# Refining a minibinder against a metallo-beta-lactamase domain-containing protein

The target is a metallo-beta-lactamase domain-containing protein, or possibly one domain of it: MPEEVLPGVHDVTVMEGDGRRFRVYLFEDPVPTLVDTGLGGTTDALFEGLDALDVEPERVVVTHNDGDHTGGLPAVVDKYDPEVFVPEQTEESALGGVDPDVRYGDGDSIGDFEAVHVPGHEPDNHALVDESRGVVVAGDAVSGSDQRGLPAGYLLLPPAVYSDDLNEAEESLERLLDYEFDAVLVFHGSSVLDGGREKLDAFVNFPGKPS

The starting design is a 94-residue minibinder: SPMGEFIERLLKVVGREEMDELDAELAAEVVLAVEMVAEDYGVTPEEFMRRLDEDPEALKAMAEAYDKAYEKMEKGEPPSLKELVEKLKELLEQ

The predicted pose of the binder on its target:
Amino acid sequence: MPEEVLPGVHDVTVMEGDGRRFRVYLFEDPVPTLVDTGLGGTTDALFEGLDALDVEPERVVVTHNDGDHTGGLPAVVDKYDPEVFVPEQTEESALGGVDPDVRYGDGDSIGDFEAVHVPGHEPDNHALVDESRGVVVAGDAVSGSDQRGLPAGYLLLPPAVYSDDLNEAEESLERLLDYEFDAVLVFHGSSVLDGGREKLDAFVNFPGKPS
Amino acid sequence: SPMGEFIERLLKVVGREEMDELDAELAAEVVLAVEMVAEDYGVTPEEFMRRLDEDPEALKAMAEAYDKAYEKMEKGEPPSLKELVEKLKELLEQ
Repeated sequence: MPEEVLPGVHDVTVMEGDGRRFRVYLFEDPVPTLVDTGLGGTTDALFEGLDALDVEPERVVVTHNDGDHTGGLPAVVDKYDPEVFVPEQTEESALGGVDPDVRYGDGDSIGDFEAVHVPGHEPDNHALVDESRGVVVAGDAVSGSDQRGLPAGYLLLPPAVYSDDLNEAEESLERLLDYEFDAVLVFHGSSVLDGGREKLDAFVNFPGKPS
Repeated sequence: SPMGEFIERLLKVVGREEMDELDAELAAEVVLAVEMVAEDYGVTPEEFMRRLDEDPEALKAMAEAYDKAYEKMEKGEPPSLKELVEKLKELLEQ
């Protein structure tokens, strides 16, 4: 069942179990916007969640090329025919035959979002910042701490096995600290809905980092 | 998860049953450090835990290093994970 995490912002968790959670977000207004799509195998859960909200996305934004973010994209396009935004770096092979309407890059506006390129996990990885709501949709720029069996409420990089260049990933997170926000919405693990910038800053600027 | 279990074991050795906020911050960095170093050695988190099971002195040494870093944080001083990483590398070189 979807959960309203901020006014007009819904967590449509499409998979939960075996220590994994895929959190797809639906922003109701001003243009109903779906951020990421889950796996091809989780589209029934996605559509069930969207039906429960009684909201049809008019825009879908993919944060990066991984299959748990892109896998539902063909089904979403088939069902809703939304305007499709993907990172300029995302390879066509990740899109399951979908021809995107916009290939966005660093600094581009998508509705109330500004896209921020945060490479390292994947070369095409982006976060979406909406300062007016005080929210970052992080994609896989960070994960919730409980993804790793730690208490929820903290942020850290995704597991090393799923990332291309962890040094780059950690360094690129500095870009997000240029913005003002309270909530960090994650795809994996639990989001930090209050004090999120402080938690991100604490992770990025931890003074004891190994060299 | 292997990393959650590892942190639980460290905390038990240092005598803490529950994580406080400083533990949560420090543990996040320790998890990252272990994963990065183990990947460099070609060791999965599961294999790391297996080796740790077989070497209780390594666990104790890493827990002591963890607690030193924690104590620095309590005092408002910069912690260091250098000692913990050194002990980790010793375990992984076996």

The site combines helical target residues, including R148, L166, E170 and F203, with two loop stretches, G149 to V161 and F206 to S211. Binder helix 2 supplies most of the starting contacts, assisted by helices 1 and 4 and nearby loops.

All structures and binding outcomes here come from prediction, not from measurement. Each step mutates the incumbent, the best design so far, and a variant replaces it only if predicted to bind better.

## The loop before helix 2

Step 1 makes M19I, and the variant is predicted to bind less strongly than the incumbent. Binder M19 sits in a loop and rests against target P151. With isoleucine, the complex can no longer be modelled with confidence, so there are no new contacts to compare. A shorter, branched side chain may lack methionine's flexible reach. M19 stays.

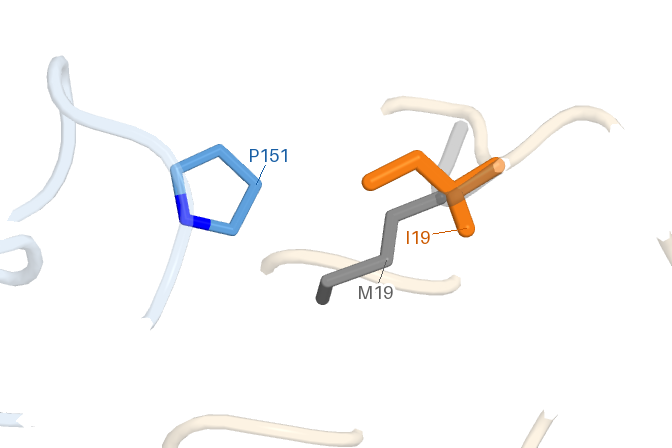
M19I is overlaid on the earlier design's pose near target P151, with the old side chain gray, the new one orange and the target's residues blue. Here and below, any dashes link polar atoms that lie close in one sampled model; a bond that most other predictions lack is treated as absent in the text.

## Along helix 2

Step 2 tries M36R, whose predicted effect on binding is highly favorable. Binder M36 touches only target L166. Arginine keeps that contact while adding a hydrogen bond to target N167 and a salt bridge with E170. Its long hydrocarbon stem and charged tip probably suit a patch where nonpolar and acidic groups adjoin. Binder L26 and E29 lose contact with target F206 and F203, respectively, but M36R is carried forward.

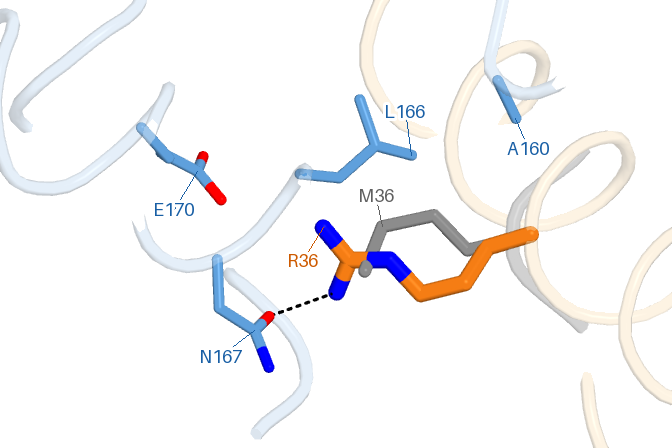
M36R is shown with target A160, L166, N167 and E170.

Step 3 is A24E, and the expectation is that it weakens binding greatly. Both alanine and glutamate lie against target Y154, while elsewhere binder L32 loses target L156 and binder P79 loses target G208. These small shifts hardly explain so large a drop. One possible cost is stripping water from a charge that gains no partner. A24 remains.

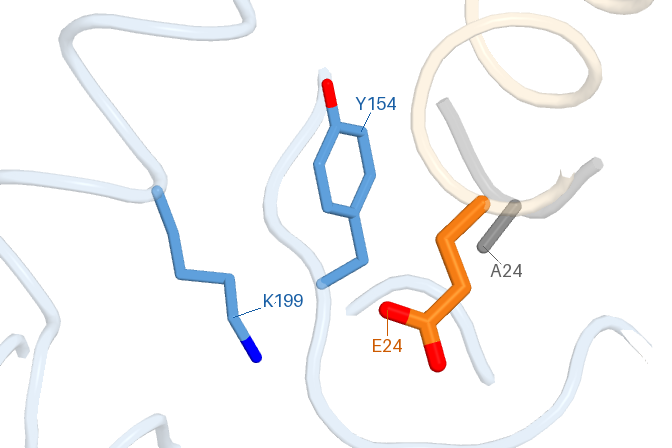
A24E is shown with target Y154 and K199.

Introduce L32E in step 4 and what you get is a steep decline in predicted binding. Binder L32 nestles among target L156, L157 and F203, whereas the glutamate variant has no reliable placement on the target. A carboxylate is probably costly to bury in such hydrophobic surroundings, and the mutation is dropped.

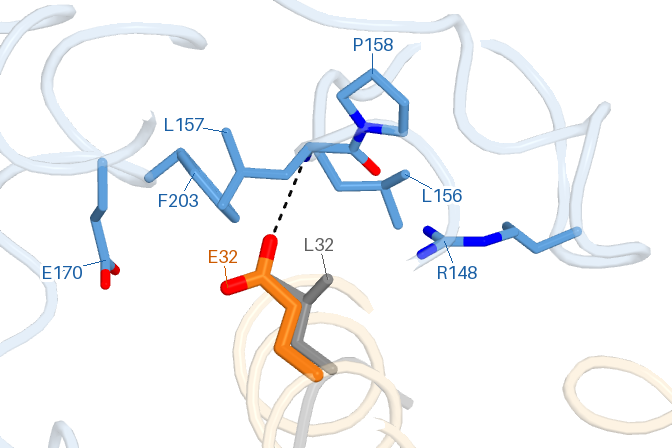
L32E is shown with target R148, L156, L157, P158, E170 and F203.

Step 5 combines E29Y/R36Y, and the calculations indicate that the pair strongly disfavors complex formation. In the incumbent, binder E29 touches target F206 and forms a salt bridge with K209, while binder R36 pairs with target E170. Tyrosines remove both charges and add bulky rings, and no trustworthy arrangement of the complex emerges. Neither mutation can be blamed individually, and neither is kept.

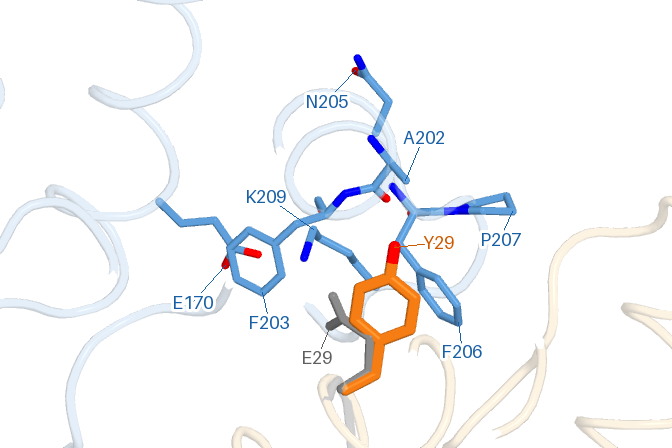
E29Y is overlaid on the earlier design's pose, with target residues including E170, F203, F206 and K209.

Step 6 tests E29I, which in terms of predicted binding is a setback from the incumbent. Isoleucine removes a negative charge close to target E170 and lies against F203, F206 and K209, but it cannot form the salt bridge. Binder V31 and L32 also lose contacts with target leucines, although binder E35 and R36 gain contacts elsewhere. The lost polar link and packing may outweigh those gains, and E29 stays.

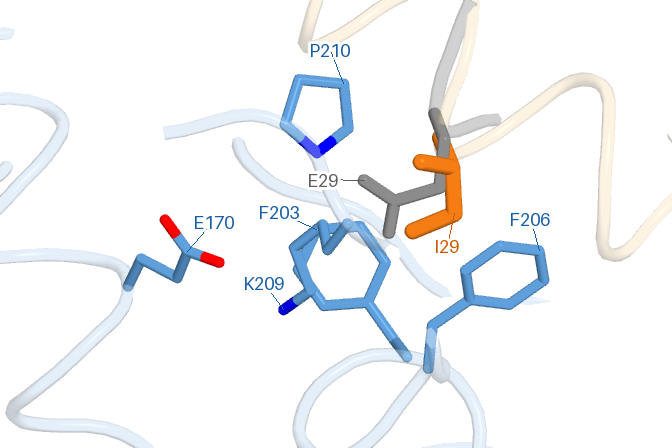
E29I is shown with target E170, F203, F206, K209 and P210.

Step 7 assesses E29Q, and the variant is predicted to bind about as strongly as the incumbent. Glutamine trades the salt bridge for hydrogen bonds to target K209 and the backbone of F203, and it avoids the like charge of E170. With neighboring contacts both gained and lost, the effects plausibly cancel. A tie leaves the incumbent in place.

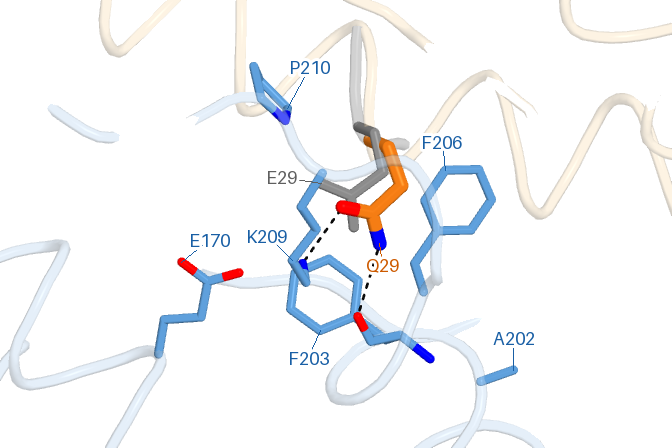
E29Q is shown with target E170, A202, F203, F206, K209 and P210.

Step 8 brings L32V, and its computed effect on binding is strongly favorable. Valine meets target L156, L157 and F203, just as leucine does. The differences appear elsewhere: binder E29 now reaches target F203, binder V31 reaches target L156, and binder V85 reaches target P210. A smaller side chain that is still hydrophobic may let the binder settle more snugly. L32V joins M36R in the incumbent.

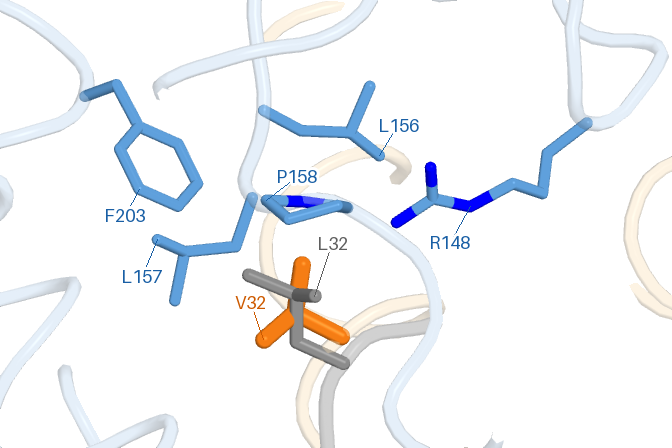
L32V is shown with target R148, L156, L157, P158 and F203.

## Around the target's C-terminal loop

Step 9 makes L81Y in binder helix 5, which is expected to leave binding essentially unchanged. L81 touches target P210 and shares a backbone hydrogen bond with G208. Tyrosine gives up that bond and spreads across target F206, K209 and P210. Meanwhile, binder L26 regains target F206 and binder V85 loses target P210. The exchange appears even, so L81 is retained.

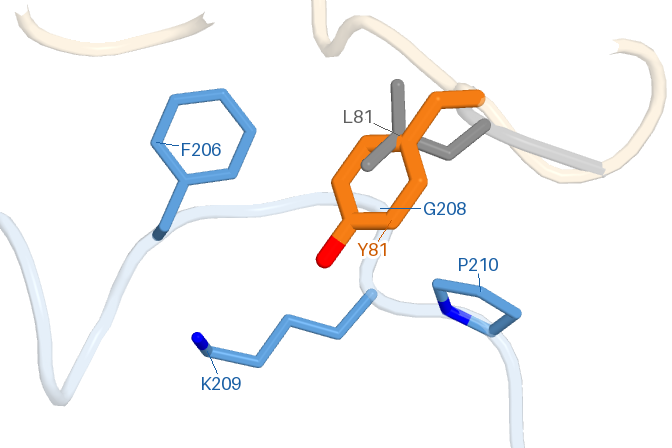
L81Y is shown with target F206, G208, K209 and P210.

Introduce E29Q/K82N in step 10 and you get an improvement in predicted binding. Binder Q29 again hydrogen-bonds to target K209 and the F203 backbone. In helix 5, binder K82 has no lasting contact with the target, whereas N82 hydrogen-bonds to target S211, including its backbone. Binder A28 also gains contact with target F203. Both mutations are carried forward, although this step alone cannot divide the credit.

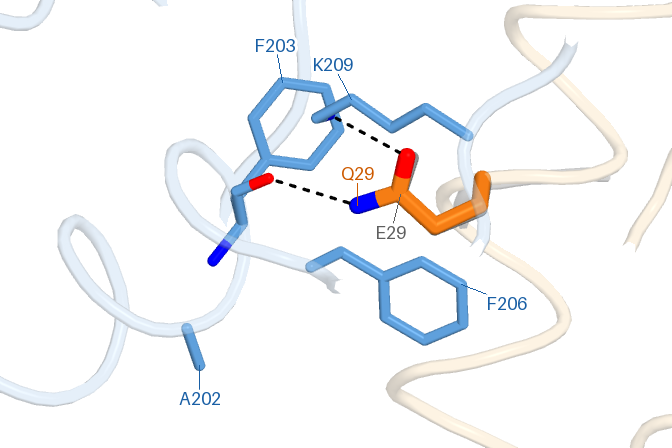
E29Q is shown with target A202, F203, F206 and K209.

Step 11 makes the reversion Q29E, and the calculations indicate that it is roughly neutral toward complex formation. The salt bridge with target K209 returns, as does the nearby like charge of E170, and binder A28 loses target F203. Glutamate and glutamine now tie in two backgrounds, which points to K82N as the main source of the previous gain. Its short amide probably suits the end of the target chain. The incumbent keeps Q29.

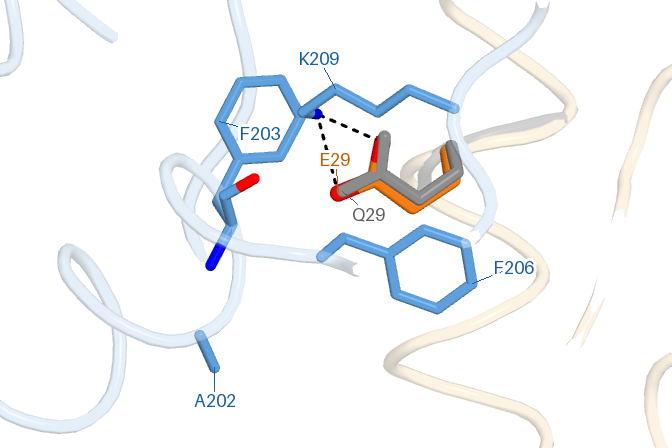
Q29E is shown with target A202, F203, F206 and K209.

## Facing target R148 to Y154

Step 12 tries A28Y in binder helix 2, and in terms of predicted binding it is a long step backward. A28 fits against target L156 and F203. Tyrosine instead reaches target S145, L150 and Y154 and hydrogen-bonds to the P151 backbone, while binder A27 and V31 both lose target L150. The ring seems to make its contacts at the expense of the helix's close fit, so a residue that touches more need not help. A28 stays.

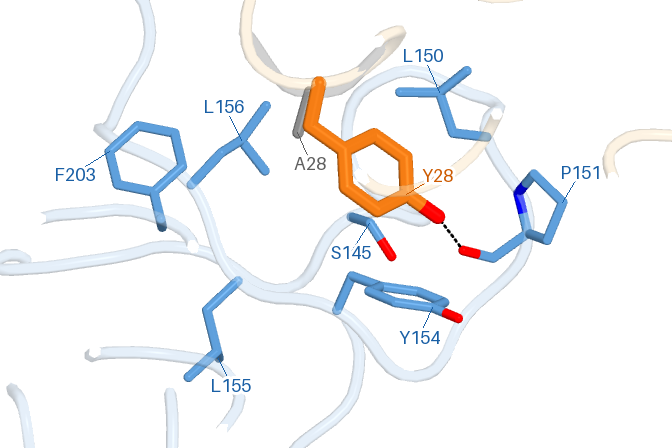
A28Y is shown with target residues including S145, L150, P151, Y154, L156 and F203.

Step 13 assesses E25D, also in helix 2, and the variant is modelled as binding about as strongly as the incumbent. Binder E25 leans on target Y154, while the shorter aspartate only grazes Y154 and F206. That packing apparently contributes little, and E25 is retained.

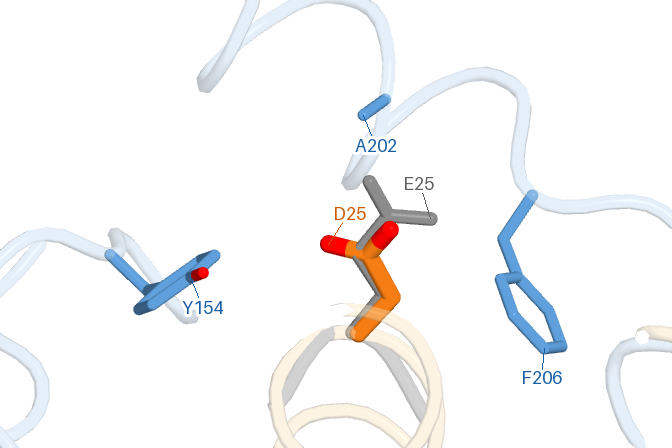
E25D is shown with target Y154, A202 and F206.

Step 14 makes E35L farther along helix 2, and its predicted effect on binding is severely unfavorable. Binder E35 lies against target R148 and forms a salt bridge with it. Leucine cannot pair with that charge, and the variant's position on the target becomes uncertain. Loss of the salt bridge is the likely cause, and E35 remains.

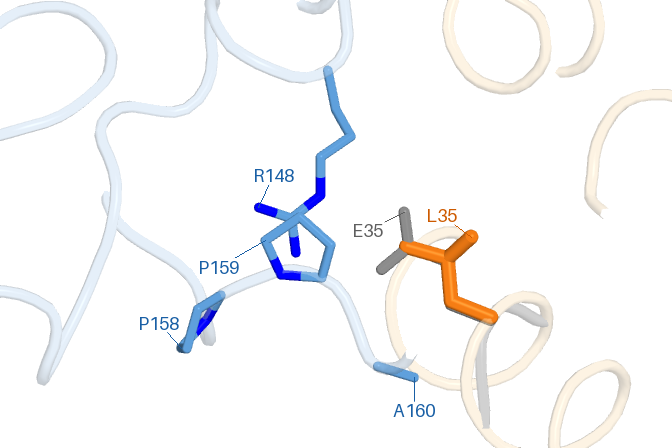
E35L is overlaid on the earlier design's pose, with target R148, P158, P159 and A160.

Step 15 is G4T in binder helix 1, and the expectation is that it weakens binding. G4 shares a backbone hydrogen bond with target R148. Threonine also bonds to the R148 backbone and touches G149, but binder S1 and M3 lose their hold on R148, and binder A28 loses target F203. New contacts from binder M19 and E35 apparently do not compensate. Glycine, having no side chain, may allow a closer approach, and it stays.

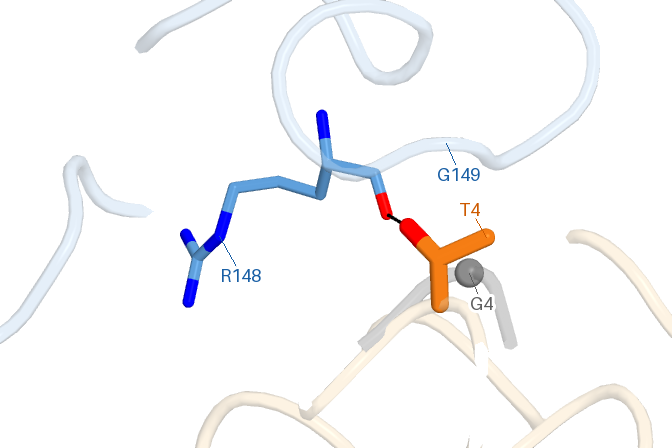
G4T is shown with target R148 and G149.

## The whole interface

The best design overall carries E29Q/L32V/M36R/K82N. It is predicted to bind far better than the starting design, and its interface is modelled with confidence.

Its sequence is: SPMGEFIERLLKVVGREEMDELDAELAAQVVVAVERVAEDYGVTPEEFMRRLDEDPEALKAMAEAYDKAYEKMEKGEPPSLNELVEKLKELLEQ

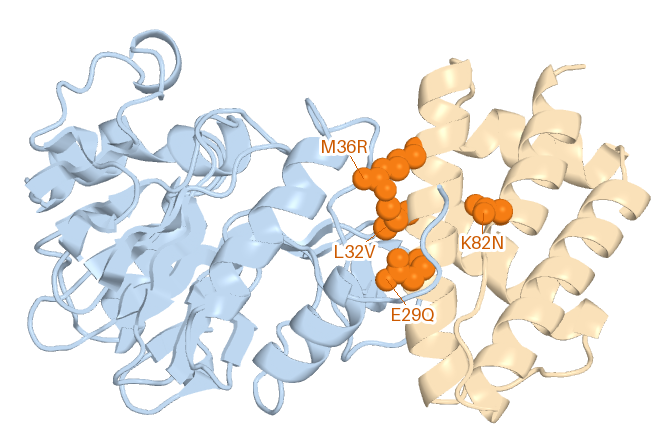
The final complex is shown with the target pale blue, the binder pale orange and the side chains that differ from the start as orange spheres.

The predictions favor a binder whose helix 2 presents compact nonpolar side chains to target L150, Y154, L156, L157 and F203. That means alanine at binder positions 24 and 28 and valine at 32, supported by A27 and V31. Beside this core they favor complementary charges, with binder E35 facing target R148 and binder R36 facing target E170.

Toward the target's C-terminal loop, the predictions favor glutamate or glutamine at binder position 29 as a partner for target K209 and, by inference, asparagine at 82 for target S211. They also prefer keeping binder G4 and M19, while positions 25 and 81 tolerate the replacements tried. On this computed evidence, the changes to avoid in the binder are a negative charge at 24 or 32, a large ring at 28, a hydrophobic replacement at 29 or 35, and beta-branched side chains at 4 or 19.